# Shaping an antibody Fv around a loop of MafB

An arginine in a loop of MafB, a protein from Pseudomonadota, is the landmark of this binding site. Its long side chain offers a greasy stem to pack against and a positive tip for salt bridges and hydrogen bonds.

Target sequence: MAGGNKSLKIGTQSVEKSTGRTIPNNLKEQLAMEEVKANPQGKTPARIPPMSDTKNGWLAKDGWVKRVQNINKVEIHYIENTRTGEKTDFKFKD

Starting Fv: VH: EVKLVESGGGLVKPGGSLKLSCAASGFTFSKAIMSWVRQSPEKRLEWVAEVNQDPDEKYYPDTVTGRFTISRDNAKNILYLEMSSLRSEDTAMYYCTRWEYDDDDLFPLNYWGQGTLVTVSA VL: DILLTQSPASLSASVGETVTITCRASENVNIDFAWYQQKQGKSPQLLVYNAYKLAEGVPSRFSGSGSDTQFSLKINTLQPEDFGTYYCQHYYNNSQTFGGGTKLEIK

Folding the sequences together gives this model.
Amino acid sequence: MAGGNKSLKIGTQSVEKSTGRTIPNNLKEQLAMEEVKANPQGKTPARIPPMSDTKNGWLAKDGWVKRVQNINKVEIHYIENTRTGEKTDFKFKD
Amino acid sequence: EVKLVESGGGLVKPGGSLKLSCAASGFTFSKAIMSWVRQSPEKRLEWVAEVNQDPDEKYYPDTVTGRFTISRDNAKNILYLEMSSLRSEDTAMYYCTRWEYDDDDLFPLNYWGQGTLVTVSA
Amino acid sequence: DILLTQSPASLSASVGETVTITCRASENVNIDFAWYQQKQGKSPQLLVYNAYKLAEGVPSRFSGSGSDTQFSLKINTLQPEDFGTYYCQHYYNNSQTFGGGTKLEIK
Repeated sequence: MAGGNKSLKIGTQSVEKSTGRTIPNNLKEQLAMEEVKANPQGKTPARIPPMSDTKNGWLAKDGWVKRVQNINKVEIHYIENTRTGEKTDFKFKD
Repeated sequence: EVKLVESGGGLVKPGGSLKLSCAASGFTFSKAIMSWVRQSPEKRLEWVAEVNQDPDEKYYPDTVTGRFTISRDNAKNILYLEMSSLRSEDTAMYYCTRWEYDDDDLFPLNYWGQGTLVTVSA
Repeated sequence: DILLTQSPASLSASVGETVTITCRASENVNIDFAWYQQKQGKSPQLLVYNAYKLAEGVPSRFSGSGSDTQFSLKINTLQPEDFGTYYCQHYYNNSQTFGGGTKLEIK
């Protein structure tokens, strides 16, 4: 059986690479993140700078945009590549 | 400490022109989104101009479009508002204001100057 | 333009009371919404942003709530320093509009 180190299992092995907090503090946060990942409907906020994360290679010129989605006062950020549809860097915003 | 200091207000006749300045210090000016907000004698607040970090991205409400121009000098840390075709309803205290984007959080107008008074009167 | 209808226009209350100020937007502004306090002779100061988040240094007796078109600012246990004028604001997309203000007077 594949061990408990997949992204849906507990422990450090399930922690995704992210620029912020990925571990929920309570059930409300856990359900909110699961909903965002299952049904991403985040919007790109006005007045934010274009993506320029050179360390991770997430640049606006390559199609990357910031997305923000709020569920029951849980603010969740992720990034999306508008050319490929890839979504990553999911994190809680406190 | 963040400081925003407006200047250039004064008395002007209808149809006249005026250029306001806002000297900024205590933050990285070139990375901030800046706005002008005015307050009428009746104490109503109205946003009248905004400029992005990209100086070519500018936004205005319909009430001032075509008459007001916002600009920024990132080398001197100065925000400008050029006003033309002034009317009596443009009489107000004009505030320079700052947006802060920090740690993925956007703070709207979290610093305001003391304002500069523009009076448009015949 | 998105209009903000702020109510009441003025409000009188005693120290220790709880007051609520409301603001209605003519269009959905999501949570791109803020509240400002202005004391006489001073510039406005940010109290609440993103509808519910307190700005730095703002006492916890202030709280914001709402989304979309209906928003409220609540001040619990009113203090003498809380009197002044309060303004709501939306900043949806690349636009901004302020409410007409609420003058809060201490009895």

Nothing here comes from a lab measurement, as structures and outcomes alike are computed. Numbering is sequential along each chain. Antibody residues are labelled VH or VL, and unlabelled residues belong to MafB.

The starting design, our first lead, surrounds that arginine, Arg47, with VH Ile33, Glu50, Trp99 and Leu106 and the backbone of CDR-L3. Aspartates in CDR-H3 pair with Lys66, Lys91 and Lys93, while VL Lys53 pairs with Glu75.

## The pocket around Arg47

Relative to the current lead, VH W99M with VH Y101F makes the Fv a poorer predicted binder. In the lead's CDR-H3, VH Trp99 rests on Arg47 and VH Tyr101 on Ile48 and Pro49. The variant cannot be placed with confidence, so its contacts offer no explanation.

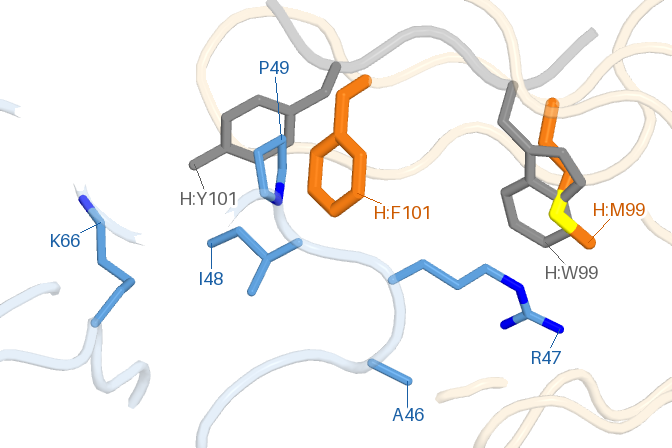
VH W99M and Y101F near Arg47, Ile48 and Pro49, with old side chains gray, new ones orange and target residues blue. Here and below, any dashes link polar atoms that lie close in one sampled model; the text counts only contacts that most of the models share.

Predicted binding with VH N52Q and VL N30D improves. In CDR-H2, VH Asn52 has no steady contact, whereas the longer glutamine reaches Arg47 and packs against it. VL position 30 makes no steady contact either way. The added reach is a plausible cause, though neither mutation is tested alone. Both are carried forward.

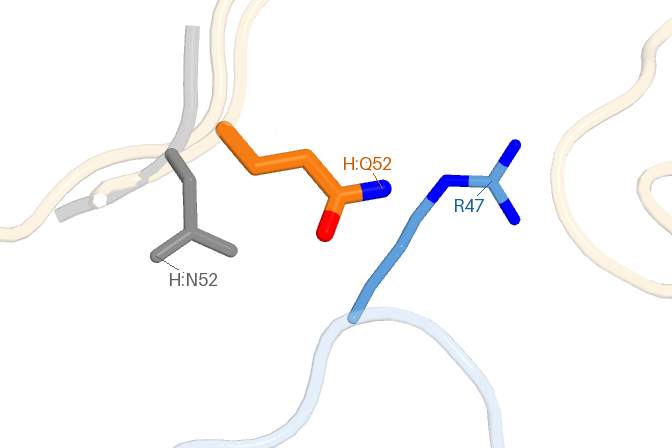
VH N52Q beside Arg47.

The VH I33D, VH L106Y form is expected to grip MafB less tightly. VH Tyr106 packs on Arg47 as the leucine does, but VH Asp33 in CDR-H1 only grazes it, and VH Asp103 loses its salt bridge to Lys93. An acid near an arginine sounds attractive, yet isoleucine's snug packing may be worth more.

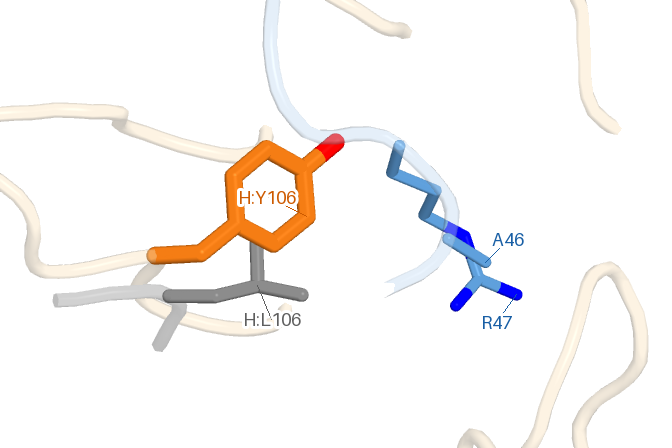
VH L106Y beside Ala46 and Arg47.

Relative to the current lead, a repeat of VH W99M with VH Y101F gives a poorer predicted binder. This time there is a pose to inspect: VH Met99 lies on Arg47, and VH Phe101 on Ile48 and Pro49. The partners are unchanged, so the cause is unclear, though a flat ring may suit arginine better than flexible methionine.

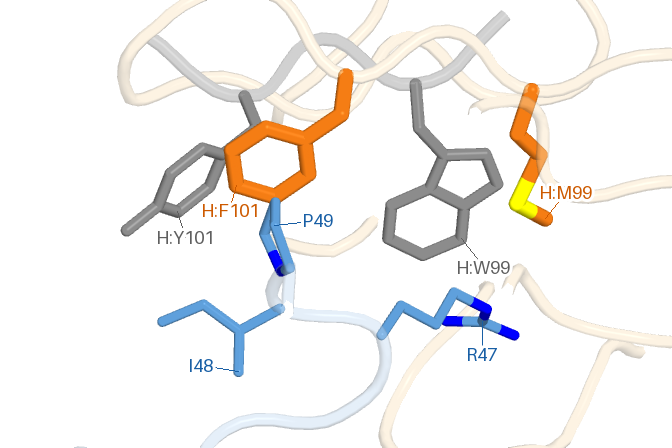
VH W99M and Y101F with Arg47, Ile48 and Pro49.

Modelled binding with VH L106I and VL Y52F worsens. VH Ile106 keeps Arg47 and adds Ile48, while VL Phe52 in CDR-L2 packs on Lys73 like the tyrosine. However, VH Asp104 stops packing on Lys93. Moving the side chain's branch point may disturb CDR-H3, or the missing hydroxyl may matter.

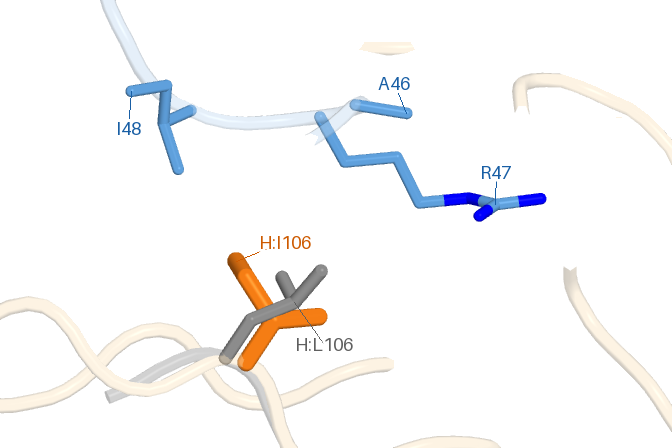
VH L106I with Ala46, Arg47 and Ile48.

The VH Q52E, VL N50P form is predicted to grip far less tightly. In the lead, VH Gln52 packs on Arg47 and VL Asn50 brushes Glu75. No reliable pose emerges for the variant. Proline could distort CDR-L2, or the new acid could clash electrically with VH Glu50, but these are guesses.

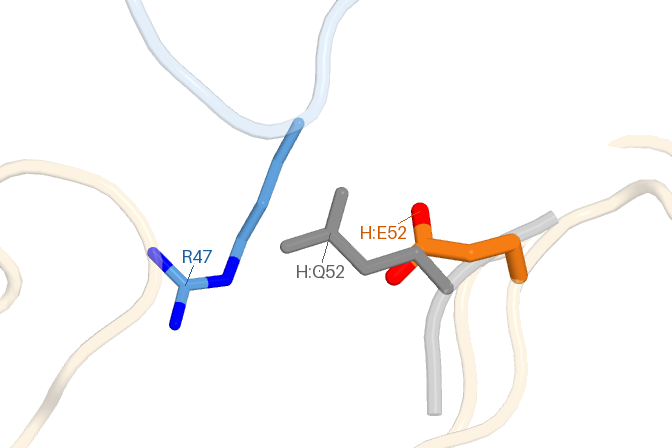
VH Q52E beside Arg47.

Against the current lead, VH I33N with VH L106P yields a poorer computed binder. VH Asn33 trades packing on Arg47 for a hydrogen bond to its backbone, and VH Pro106 shifts from Arg47 to Ile48. VH Asp102 gains a backbone bond to Lys93, VH Asp104 moves its packing from Lys93 to Lys66, and VL Ile31 leaves Asn70. The new bonds apparently do not repay the lost hydrophobic cover.

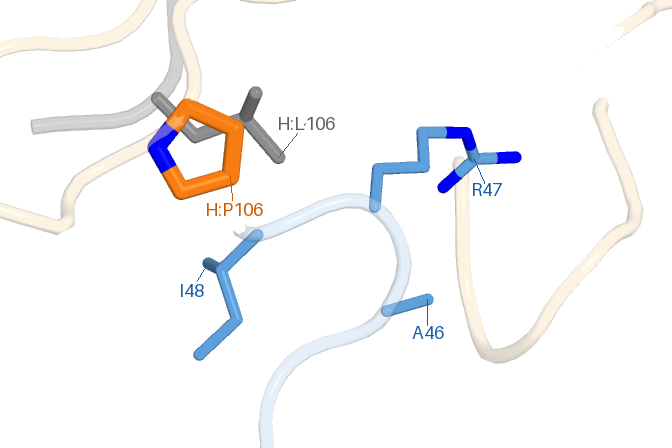
VH L106P with Ala46, Arg47 and Ile48.

## The lysine patch and the strands

Predicted binding with VH D103R, VH D104N, VL N50H and VL N94Q worsens. VH Arg103 keeps the backbone bond to Lys93 but loses the salt bridge. VH Asn104 gives up salt bridges to Lys66 and Lys91 and packing on His77, managing a hydrogen bond to Lys66 while still resting on Lys93. VL His50 has no steady contact, and VL Gln94 stays marginal. Stripping negative charge from a loop facing lysines is the likeliest cost.

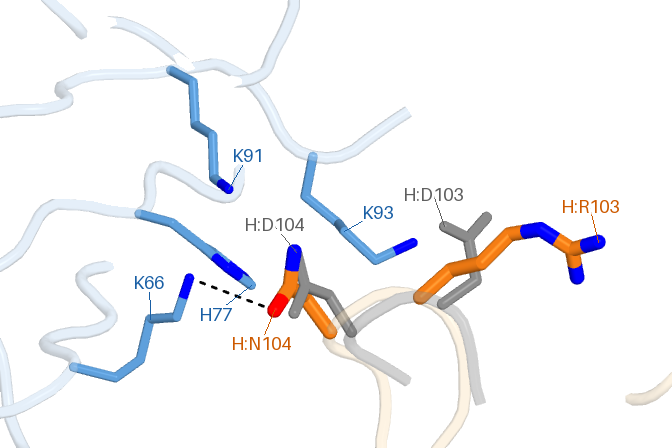
VH D103R and D104N with Lys66, His77, Lys91 and Lys93.

The VL I31F, VL Y92S form is expected to grip more tightly. In CDR-L1, VL Phe31 packs on Asn70 as the isoleucine does, but with a broader face. VL Ser92 drops the tyrosine's faint touch on Lys43, and VL Asn50 gains a hydrogen bond to Glu75. Together the mutations may seat VL better against the strands, and both join the lead.

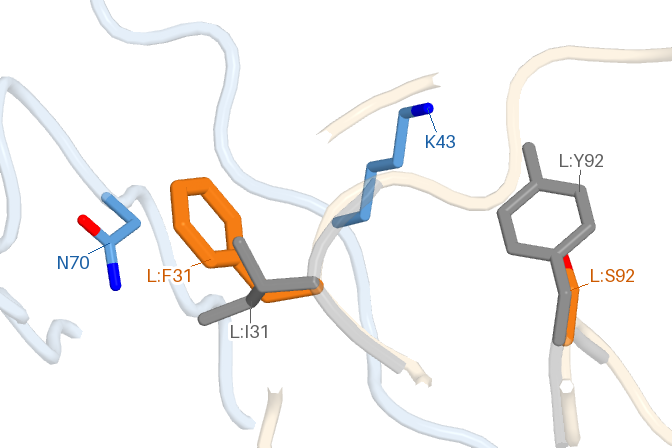
VL I31F and Y92S with Lys43 and Asn70.

Relative to the current lead, VH Q53L with VL Y52F, N93W and N94D makes a far poorer predicted binder. VH Leu53 gains packing on Pro49, but VL Phe52 lacks the hydroxyl to keep a hydrogen bond that the lead now makes to Asn70. VL Trp93 packs on Ala46 and loses its backbone bond to Arg47, VL Asp94 drifts out of contact, and VH Gln52 leaves Arg47. The lost anchors probably outweigh the new packing.

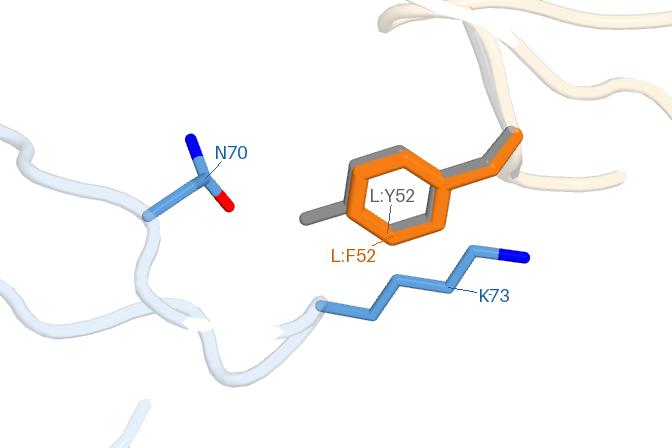
VL Y52F with Asn70 and Lys73, the old binder laid onto the new pose.

Computed binding with VH W99F and VL Y52W improves. VH Phe99 keeps a ring on Arg47. VL Trp52, which unlike phenylalanine can donate a hydrogen bond, retains the bond to Asn70 and extends its packing from Lys73 to Val74 and Glu75. VL Asn50 also bonds to Asn70, although VH Asp104 leaves His77. Wider coverage of the target may explain the gain, and the pair is carried forward.

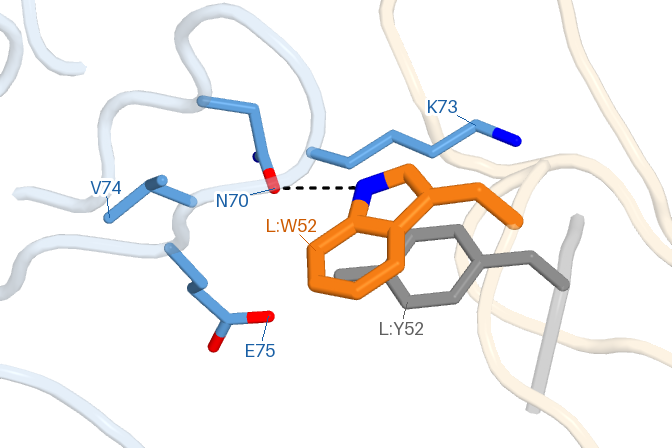
VL Y52W with Asn70, Lys73, Val74 and Glu75.

The form carrying VH K31D, VH F107E, VL D32N and VL K53N is predicted to grip more tightly. VH Glu107 forms a salt bridge with Lys93 and VL Asn32 packs on Ala46 and bonds to its backbone, both from previously idle positions. VL Asn53 replaces its salt bridge and packing on Glu75 with a hydrogen bond. VH position 31 stays out of contact.

The pose also shifts. VH Phe99 and Tyr101 now bond to Arg47 through their backbones, and VH Tyr101 leaves Pro49 to pack on Arg47, while VH Glu50 and Phe99 stop packing there. A more negative Fv plausibly suits this basic site, but credit is shared, and all four mutations enter the lead.

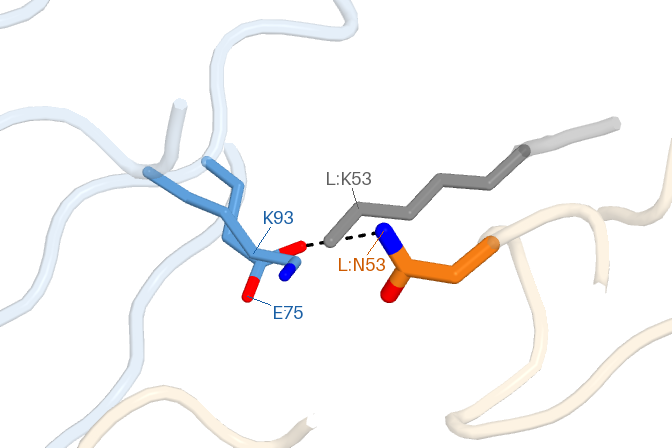
VL K53N with Glu75 and Lys93.

## The surface from Lys43 to Glu75

Compared with the current lead, VL F31K with VL N53W gives a far poorer modelled binder. VL Phe31 now lies across Lys43, Pro45 and Val68, and lysine abandons that patch for a salt bridge to Glu75. VL Trp53 keeps its bond to Glu75 and packs on Glu75 and Lys93. CDR-H3 gains contacts, but VL Trp52 loses Glu75 and VL Asp30 stops packing on Lys43. A salt bridge seems a poor substitute for the ring's packing.

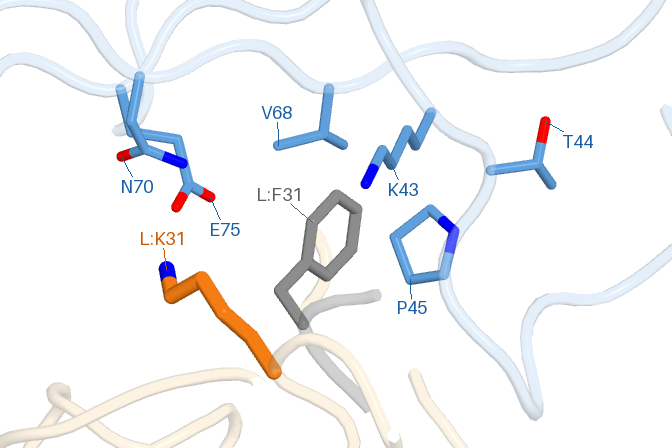
VL F31K with Lys43, Pro45, Val68 and Glu75.

Predicted binding with VH D103F and VL Q96W worsens. Both original residues barely reach the target, whereas VH Phe103 packs on Pro49, Met51 and Lys66, and VL Trp96 on Arg47. VH Glu100 also gains packing on Arg47, but framework VL Asp68 loses its salt bridge to Lys43. That loss, or the removal of an acid, may cancel the extra contact.

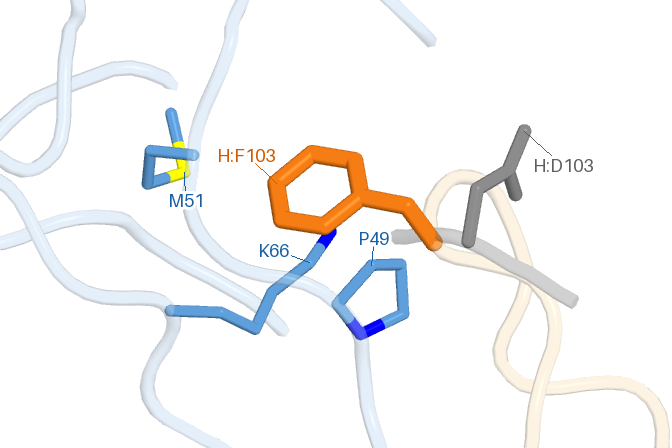
VH D103F with Pro49, Met51 and Lys66.

The VH D104E, VL S95T form is expected to grip about as tightly as the lead, which stays unchanged. VH Glu104 still packs on Lys66, though without the backbone bond, and VL Thr95 skims Arg47 as the serine does. Preserving charge and polarity probably keeps the effect small.

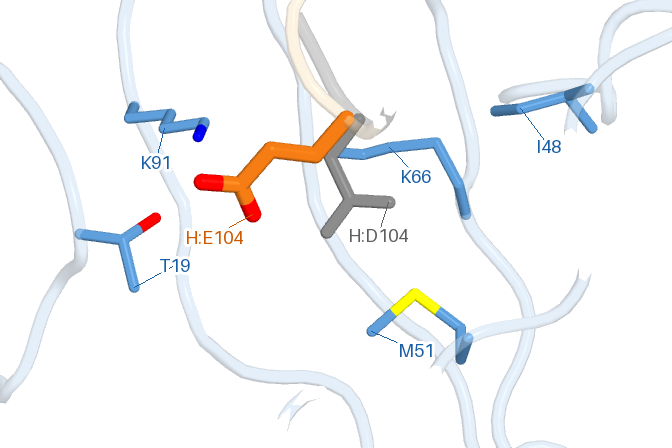
VH D104E with Ile48, Met51, Lys66 and Lys91.

Relative to the current lead, VH I33M, F99W and L106F with VL N28R make a far poorer predicted binder. VH Met33 still packs on Arg47, and VH Trp99 packs there in place of the backbone bond. VH Leu106 nestles among Pro45, Ile48, Val68 and His77, but phenylalanine keeps only Ile48 and turns toward Lys66. VL Arg28 brings positive charge close to Lys43, which loses its salt bridge to VL Asp68. Poor fit and repulsion may both contribute.

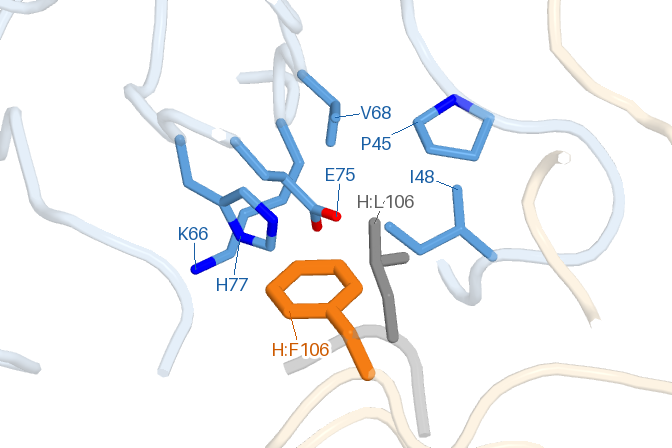
VH L106F with Pro45, Ile48, Lys66, Val68 and His77.

## The whole interface

The best design carries VH K31D, N52Q, W99F and F107E with VL N30D, I31F, D32N, Y52W, K53N and Y92S. It is predicted to bind far better than the starting Fv, with a confidently modelled interface.

Final Fv: VH: EVKLVESGGGLVKPGGSLKLSCAASGFTFSDAIMSWVRQSPEKRLEWVAEVQQDPDEKYYPDTVTGRFTISRDNAKNILYLEMSSLRSEDTAMYYCTRFEYDDDDLEPLNYWGQGTLVTVSA VL: DILLTQSPASLSASVGETVTITCRASENVDFNFAWYQQKQGKSPQLLVYNAWNLAEGVPSRFSGSGSDTQFSLKINTLQPEDFGTYYCQHYSNNSQTFGGGTKLEIK

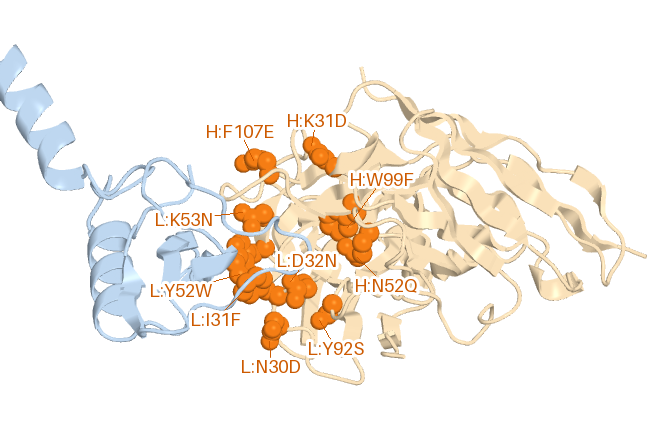
The final complex, with MafB pale blue, the Fv pale orange and side chains that differ from the start as orange spheres.

The predictions favor enclosing Arg47 with packing from VH Ile33, VH Tyr101 and VL Tyr91, a salt bridge from VH Glu50, and backbone bonds from VH Phe99 and Tyr101. The neighbouring patch around Pro45 and Val68 suits leucine at VH 106 and an aromatic ring at VL 31.

They also favor acids facing the lysines: VH Asp104 at Lys66, VH Asp105 at Lys91, VH Glu107 at Lys93, and VL Asp30 and Asp68 at Lys43. Asn70 and Glu75 suit a large ring that can hydrogen-bond at VL 52, while asparagines at VL 53 and VL 32 serve Glu75 and the Ala46 backbone.

Because the mutations come in groups, individual preferences remain inferences. On that basis, the predictions argue against adding positive charge near the lysines, removing acids from CDR-H3, replacing VH Ile33 or Leu106, and adding bulk at the expense of existing hydrogen bonds and salt bridges.